Shaping a minibinder for an AraC effector-binding domain

The surface this binder covers is a largely nonpolar stretch of an AraC effector-binding domain-containing protein from Cytophagales. Strands contribute aromatic side chains and a few polar groups, while helices and loops add leucines, prolines and more aromatic rings. A 64-residue minibinder lays two helices across it.

The target: MEIKEIKPINFLFFRTEAKVTELANFLTVAKDLYREAVKLDLWVCGPVHWHYFGFTGDFSKPFTLEIALPVDKIAQEYDGPFHFKRTEPFKCASLVHPGDWLSLPNAYAALLSFISTNGLSPLAANRELYINTDFQHPEANWTEVQIGVQ

The starting binder: MDYAEAFKKFFKKAKKEYEKIFEKEIKENPDLTEEEKLEAKIAYELALNAIAASFVGIVHEKNQ

The predicted pose of the binder on its target:
């Protein structure tokens, strides 16, 4: 685990309102983002990210989900189905979690303990980087979890 | 504040509430194919992860 600052990233991303019960419906979105990046002649610069905003603990209410692909530039005059943004610098606590996603919540517990030990406070901003995903052999998964800090 | 302890309490409660929804859906659809079982497992994992990820937004708002 480490504290680091992530430099600005250009993202090609999908945004939707979703309930917690609907998240699996968006697993194919990463394929669509890769296809769009190829169509636009973009370099894909890193793993797909999942970002969550505005979940209140009420499973009956939707929250904002963004699925974001790092790319080398923002396309000019884009009229396709996705969005572009360039992020601000992001100071975070970071952990690379190996293995099945079932244990991913443990990464959040470990990061929060690490943040407390370093005398920092979590921000309402996190990123999940899906470095390796293998649905048939999930023990081979690698997922980086980042929690913003101040 | 001990954010890790607050997280564990939050996640345990929220996981229990989500599992009631998930188990009801599984009981209502007992003849799942192997592909559908894998999809259900992935859906469960994604839901738990989203619940975990949301903690930082919830606690940050309460501390403002």
């Amino acid at each position: 685990m480490e504290i680091k600052e992530i430099k600005p990233i250009n993202f090609l991303f999908f945004r939707t309102e979703a309930k917690v019960t609907e998240l699996a419906n968006f697993l194919t979105v990463a394929k669509d983002l890769y296809r769009e990046a190829v169509k636009l002649d973009l370099w894909v610069c890193g793993p797909v990210h999942w970002h969550y905003f505005g979940f209140t603990g009420d499973f009956s209410k939707p929250f904002t989900l963004e699925i974001a692909l790092p790319v080398d530039k923002i396309a000019q005059e884009y009229d396709g189905p996705f969005h572009f943004k360039r992020t601000e610098p992001f100071k975070c606590a970071s952990l690379v979690h190996p293995g099945d996603w079932l244990s991913l919540p443990n990464a959040y517990a470990a990061l929060l303990s690490f943040i407390s030990t370093n005398g920092l406070s979590p921000l309402a901003a996190n990123r999940e980087l899906y470095i390796n995903t293998d649905f048939q052999h999930p023990e081979a998964n690698w997922t980086e979890v980042q929690i913003g800090v101040q | 504040m001990d954010y890790a302890e607050a997280f564990k309490k939050f996640f345990k409660k929220a996981k229990k509430e989500y599992e009631k929804i998930f188990e009801k859906e599984i009981k209502e659809n007992p003849d799942l194919t192997e592909e559908e079982k894998l999809e259900a497992k992935i859906a469960y994992e994604l839901a738990l992860n989203a619940i975990a990820a949301s903690f930082v937004g919830i606690v940050h708002e309460k501390n403002q």

Every structure here is predicted, and every verdict on binding is computed from those structures rather than measured. Each step makes one swap in the binder, always starting from the best design so far.

1. On the binder's second helix, E45 rests against the target's W101 and L102, close to the like charge of D100. Would you keep E45A or drop it? Either way, predicted binding hardly shifts, so E45 stays. Alanine still touches W101 and L102, which suggests that neither the long side chain nor the repulsion matters much.

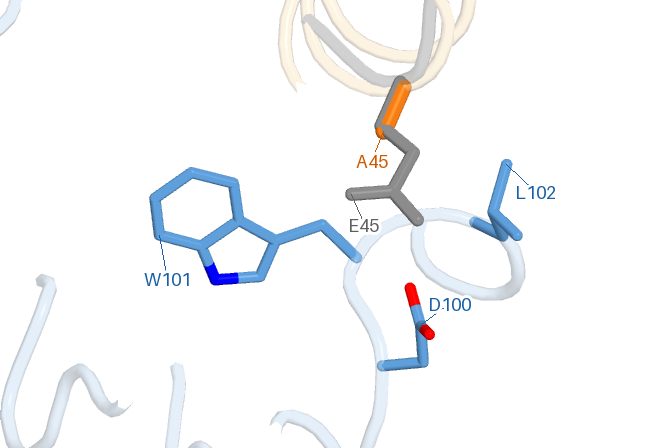
E45A beside target D100, W101 and L102, with the old side chain gray, the new one orange and target residues blue. In every panel, a dashed line is a polar contact in that particular model; the text counts only contacts that most of the models share.

2. Y3, on the first helix, touches target L112, S116, S121 and P122 and hydrogen-bonds to S121. Suppose we introduce Y3Q: what happens? Binding is predicted to weaken, and Y3 stays. Glutamine retains only the P122 contact, so the ring and its hydroxyl probably anchor this end of the helix.

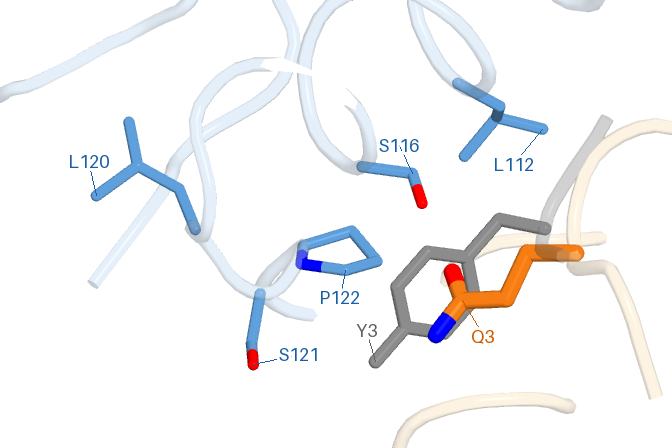
Y3Q beside target L112, S116, S121 and P122.

3. N49, on the second helix, touches target L104 and hydrogen-bonds to E128. Is N49E a good idea or a bad one? Neither, really: modelled binding holds steady, and the swap is not adopted. Glutamate keeps the L104 contact and bonds to target Y130, but its charge lies near E128, perhaps cancelling any gain.

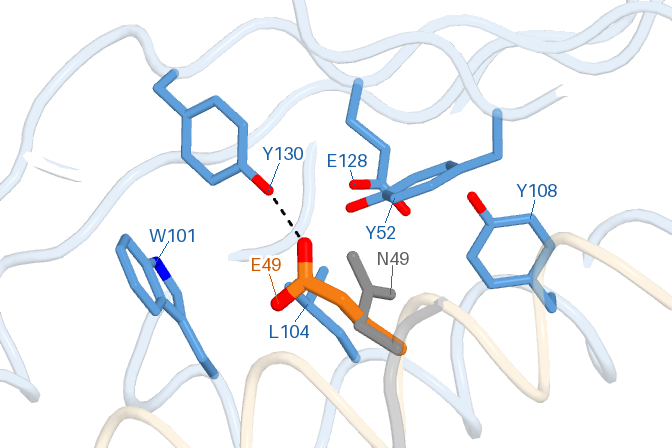
N49E beside target L104, E128 and Y130.

4. F11, on the first helix, lies against target P105. Before we order F11Q, does it hurt? Yes, predicted binding suffers, so F11 stays. Glutamine still reaches P105 but probably covers it less well than an aromatic ring. Contacts also shift elsewhere, with binder Y3 losing target S121 and P122.

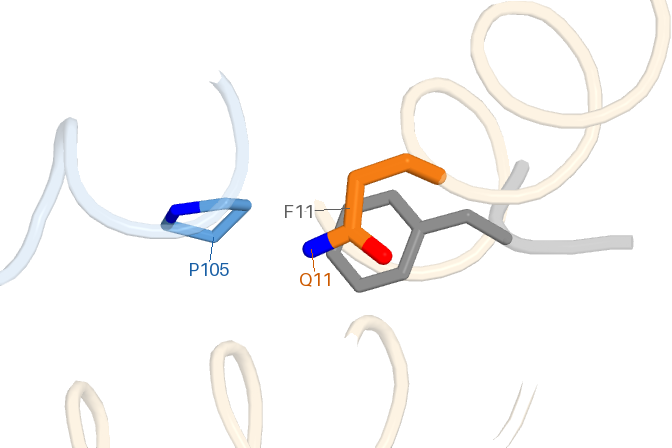
F11Q beside target P105.

5. L38, on the second helix, only grazes target F135. Does L38F tend to improve binding or spoil it? In the prediction it does neither, and L38 stays. The new ring does settle against F135, but this extra contact seems to add little.

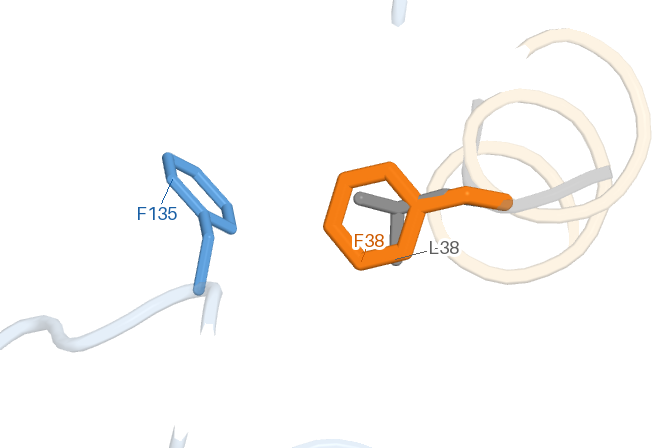
L38F beside target F135.

6. Return to E45, next to target D100, W101 and L102. True or false: E45P changes binding very little? False; computed binding deteriorates, and we drop it. Proline still touches W101 and L102, but binder K41 loses its salt bridge to D100, and Y3 its bond to target S121. Since alanine is tolerated here, proline probably disturbs the helix backbone.

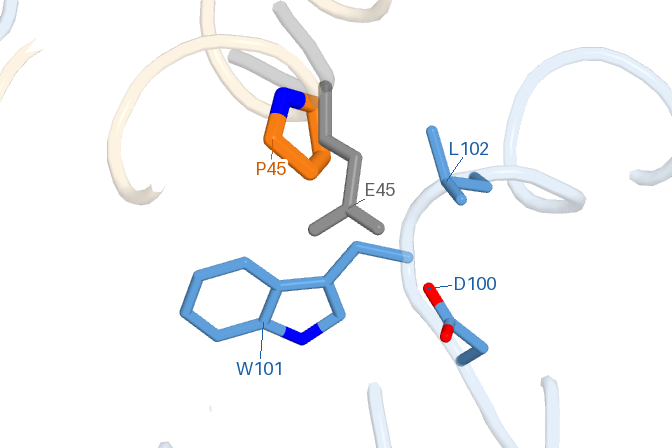
E45P beside target D100, W101 and L102.

7. A43, on the second helix, just brushes target A24. Would you keep A43I? Drop it; predicted binding suffers. Isoleucine makes fuller contact with A24, but binder L46 loses that same partner and binder I51 loses target V20. The added bulk may displace its neighbours.

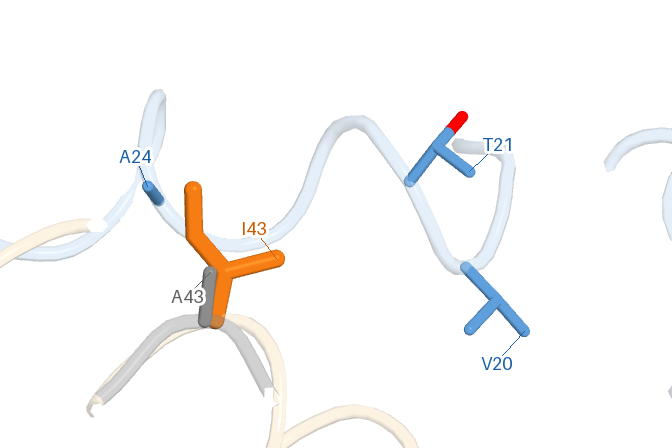
A43I beside target V20, T21 and A24.

8. N49 still touches target L104 and bonds to E128. Suppose we introduce N49H: what happens? Binding is predicted to improve, and this becomes the best design so far. Histidine gives up the E128 bond, nestles against target W101 and L104, and hydrogen-bonds to both Y130 and the backbone of W101. Glutamate also reached Y130 without helping, so the gain probably comes from a compact ring that bridges both partners without a negative charge.

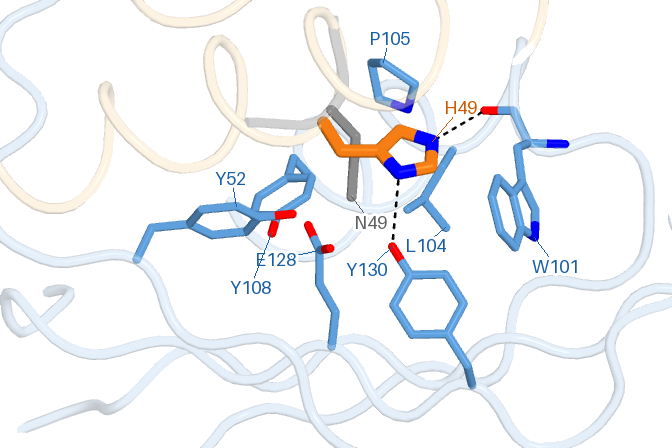
N49H beside target W101, L104, E128 and Y130.

9. Y18, on the first helix, contacts target V20 and F59. Is Y18F a good idea or a bad one? A bad one here: modelled binding drops, and Y18 stays. Phenylalanine keeps both partners, so the contacts do not explain the cost of losing the hydroxyl.

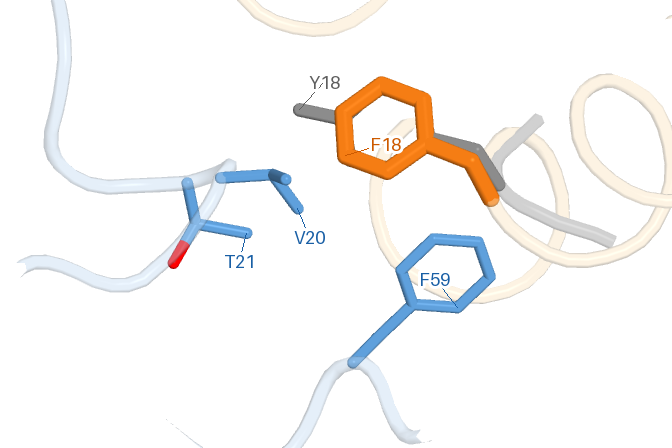
Y18F beside target V20, T21 and F59.

10. A47, on the second helix, scarcely reaches target V20 and L23. Before A47I goes on the order sheet, does it hurt? No, it is predicted to help, and it joins H49 in the best design so far. Isoleucine fits against target V20 and T21, probably filling space that alanine leaves empty. Binder A50 also gains V20, while target F59 trades binder Y18 and I21 for F10 and S54.

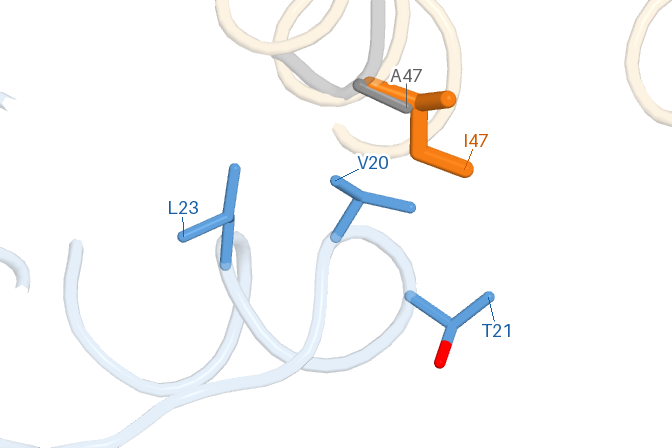
A47I beside target V20, T21 and L23.

11. With I47 in place, Y18 touches only target V20. Does Y18F now improve binding or spoil it? It seems to do neither in the model, and Y18 stays. Phenylalanine keeps the V20 contact. The same swap was costly in step 9, so the hydroxyl's value may depend on the surrounding packing.

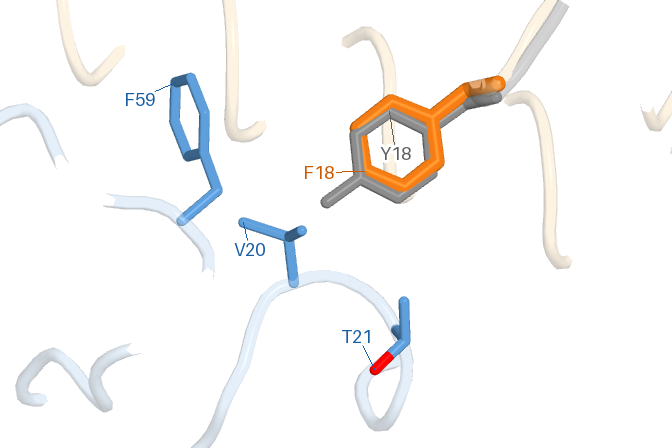
Y18F beside target V20, T21 and F59.

12. S54, on the second helix, sits against target F55 and F59. True or false: S54A changes binding very little? True, as predicted, and S54 stays. Alanine touches both rings, suggesting that the hydroxyl is dispensable, although binder A52 slips away from target P105.

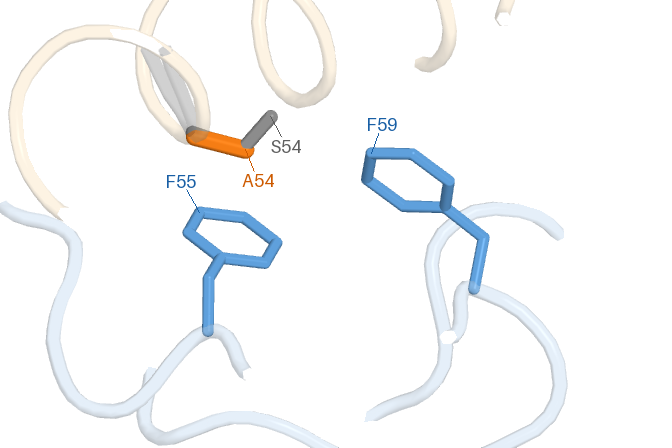
S54A beside target F55 and F59.

13. A52, on the second helix, is tucked against target P105 and Y108. Would you keep A52V or drop it? Drop it; predicted binding suffers badly. The model can no longer place the binder reliably, so there are no new contacts to read. A branched side chain is probably too large for this spot.

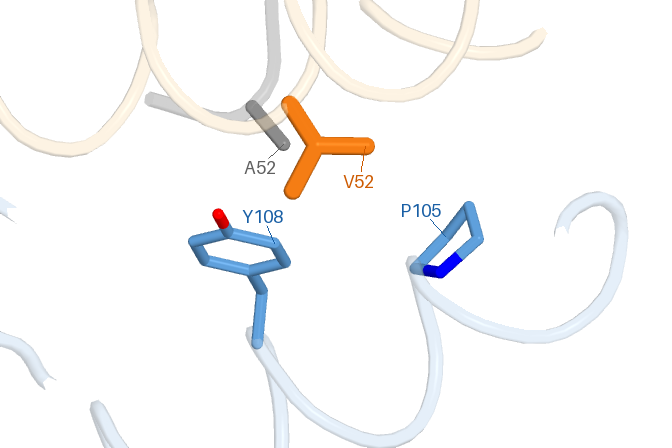
A52V beside target P105 and Y108.

14. Y44, on the second helix, leans on target L102. Suppose we make Y44F: what happens? Binding is expected to weaken greatly, so Y44 stays. The ring still meets L102, but elsewhere binder Y3 loses a backbone hydrogen bond to target S116, and binder Y18 and A50 lose target V20 and Y52, respectively. The local contact does not explain why one hydroxyl matters so much.

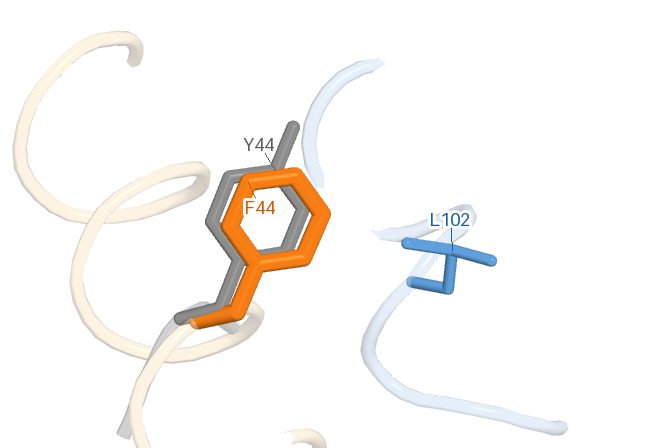
Y44F beside target L102.

15. V56, on the second helix, contacts target Y108 and I147. Is V56I a good idea or a bad one? Neither; computed binding holds steady, and V56 stays. Isoleucine additionally reaches target L112 and A124, but binder Y3 lets go of target S116, and the changes may offset each other.

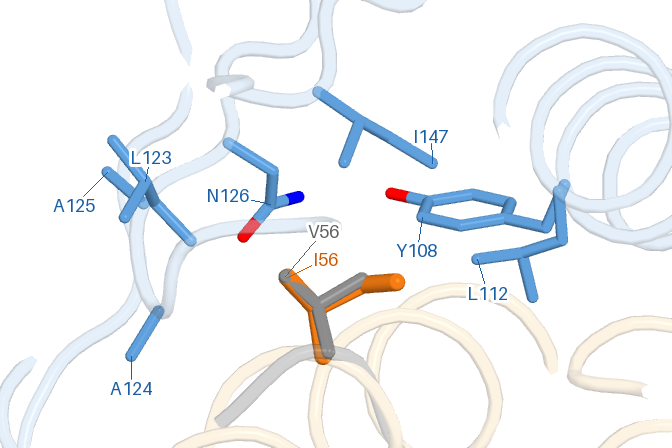
V56I beside target Y108, L112, A124 and I147.

16. I47 rests on target V20 and T21. Before we order I47F, does it hurt? Yes, predicted binding falls sharply, and I47 stays. Phenylalanine touches the same pair, but its neighbours rearrange, with binder Y18 losing V20 and A50 losing target Y52. Taken together, alanine, isoleucine and phenylalanine suggest a space that suits a medium-sized side chain.

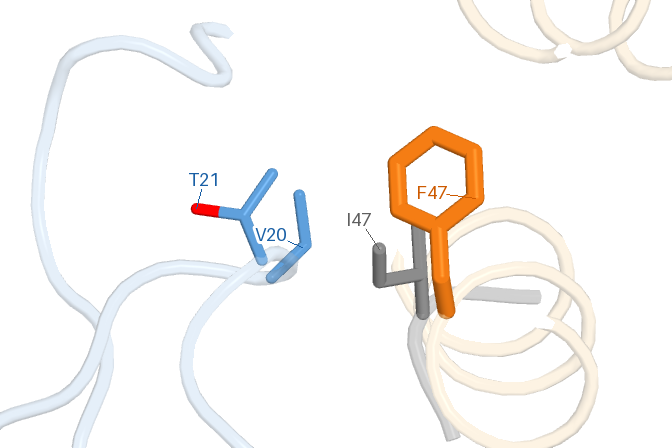
I47F beside target V20 and T21.

17. H49 touches target W101 and L104 and bonds to Y130 and the W101 backbone. Does H49Y tend to improve binding or spoil it? It is predicted to spoil it severely, so H49 stays. Tyrosine presses against target W101, L104, E128 and Y130 but makes neither hydrogen bond, and binder L46 loses W101. The larger ring probably crowds a site where polar atoms must be precisely placed.

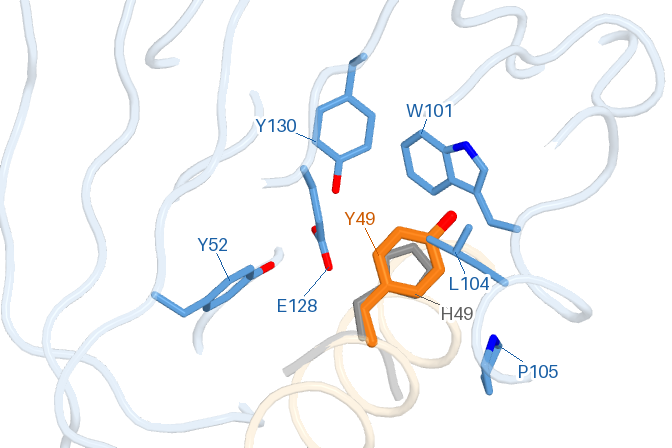
H49Y beside target W101, L104, E128 and Y130.

18. F11 still lies against target P105. True or false: F11V changes binding very little? False; modelled binding deteriorates greatly, and F11 stays. No dependable bound arrangement emerges. Since glutamine also falls short here, the proline probably needs a broad ring against it, which short, branched valine cannot supply.

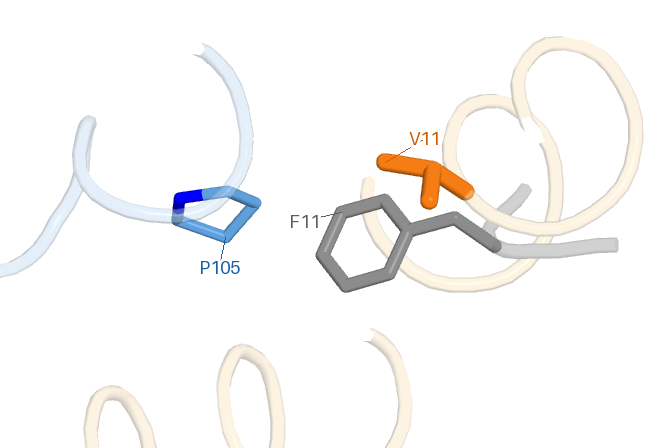
F11V, laid onto the earlier design's pose, beside target P105.

The best design overall is N49H/A47I. It is predicted to bind far better than the starting binder, and its interface is modelled with confidence.

Its sequence: MDYAEAFKKFFKKAKKEYEKIFEKEIKENPDLTEEEKLEAKIAYELILHAIAASFVGIVHEKNQ

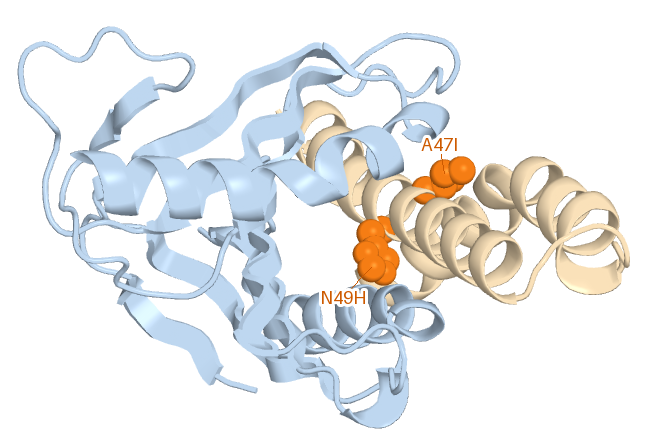
The final complex, with the target pale blue, the binder pale orange and the side chains changed by N49H/A47I as orange spheres.

So what does this target want from a binder? The predictions favor a closely fitted, mostly nonpolar second helix. Histidine at binder position 49 links target Y130 to the W101 backbone, and isoleucine at 47 covers target V20 and T21. Alanine is preferred at 52, against target P105 and Y108, and tyrosine at 44, against L102. Binder L46 also sits among the target's nonpolar side chains, though no step tests it. On the first helix, the predictions favor aromatic rings: tyrosine at 3 for the target patch around S121, and phenylalanine at 11 for P105.

They disfavor extra bulk at binder positions 43 and 52, large aromatic rings at 47 and 49, and proline at 45. Removing a tyrosine hydroxyl is predicted to be very costly at 44 and, depending on the neighbours, costly at 18. Positions 38, 45, 54 and 56 accept modest swaps without a predicted gain, even when the new side chain touches more of the target.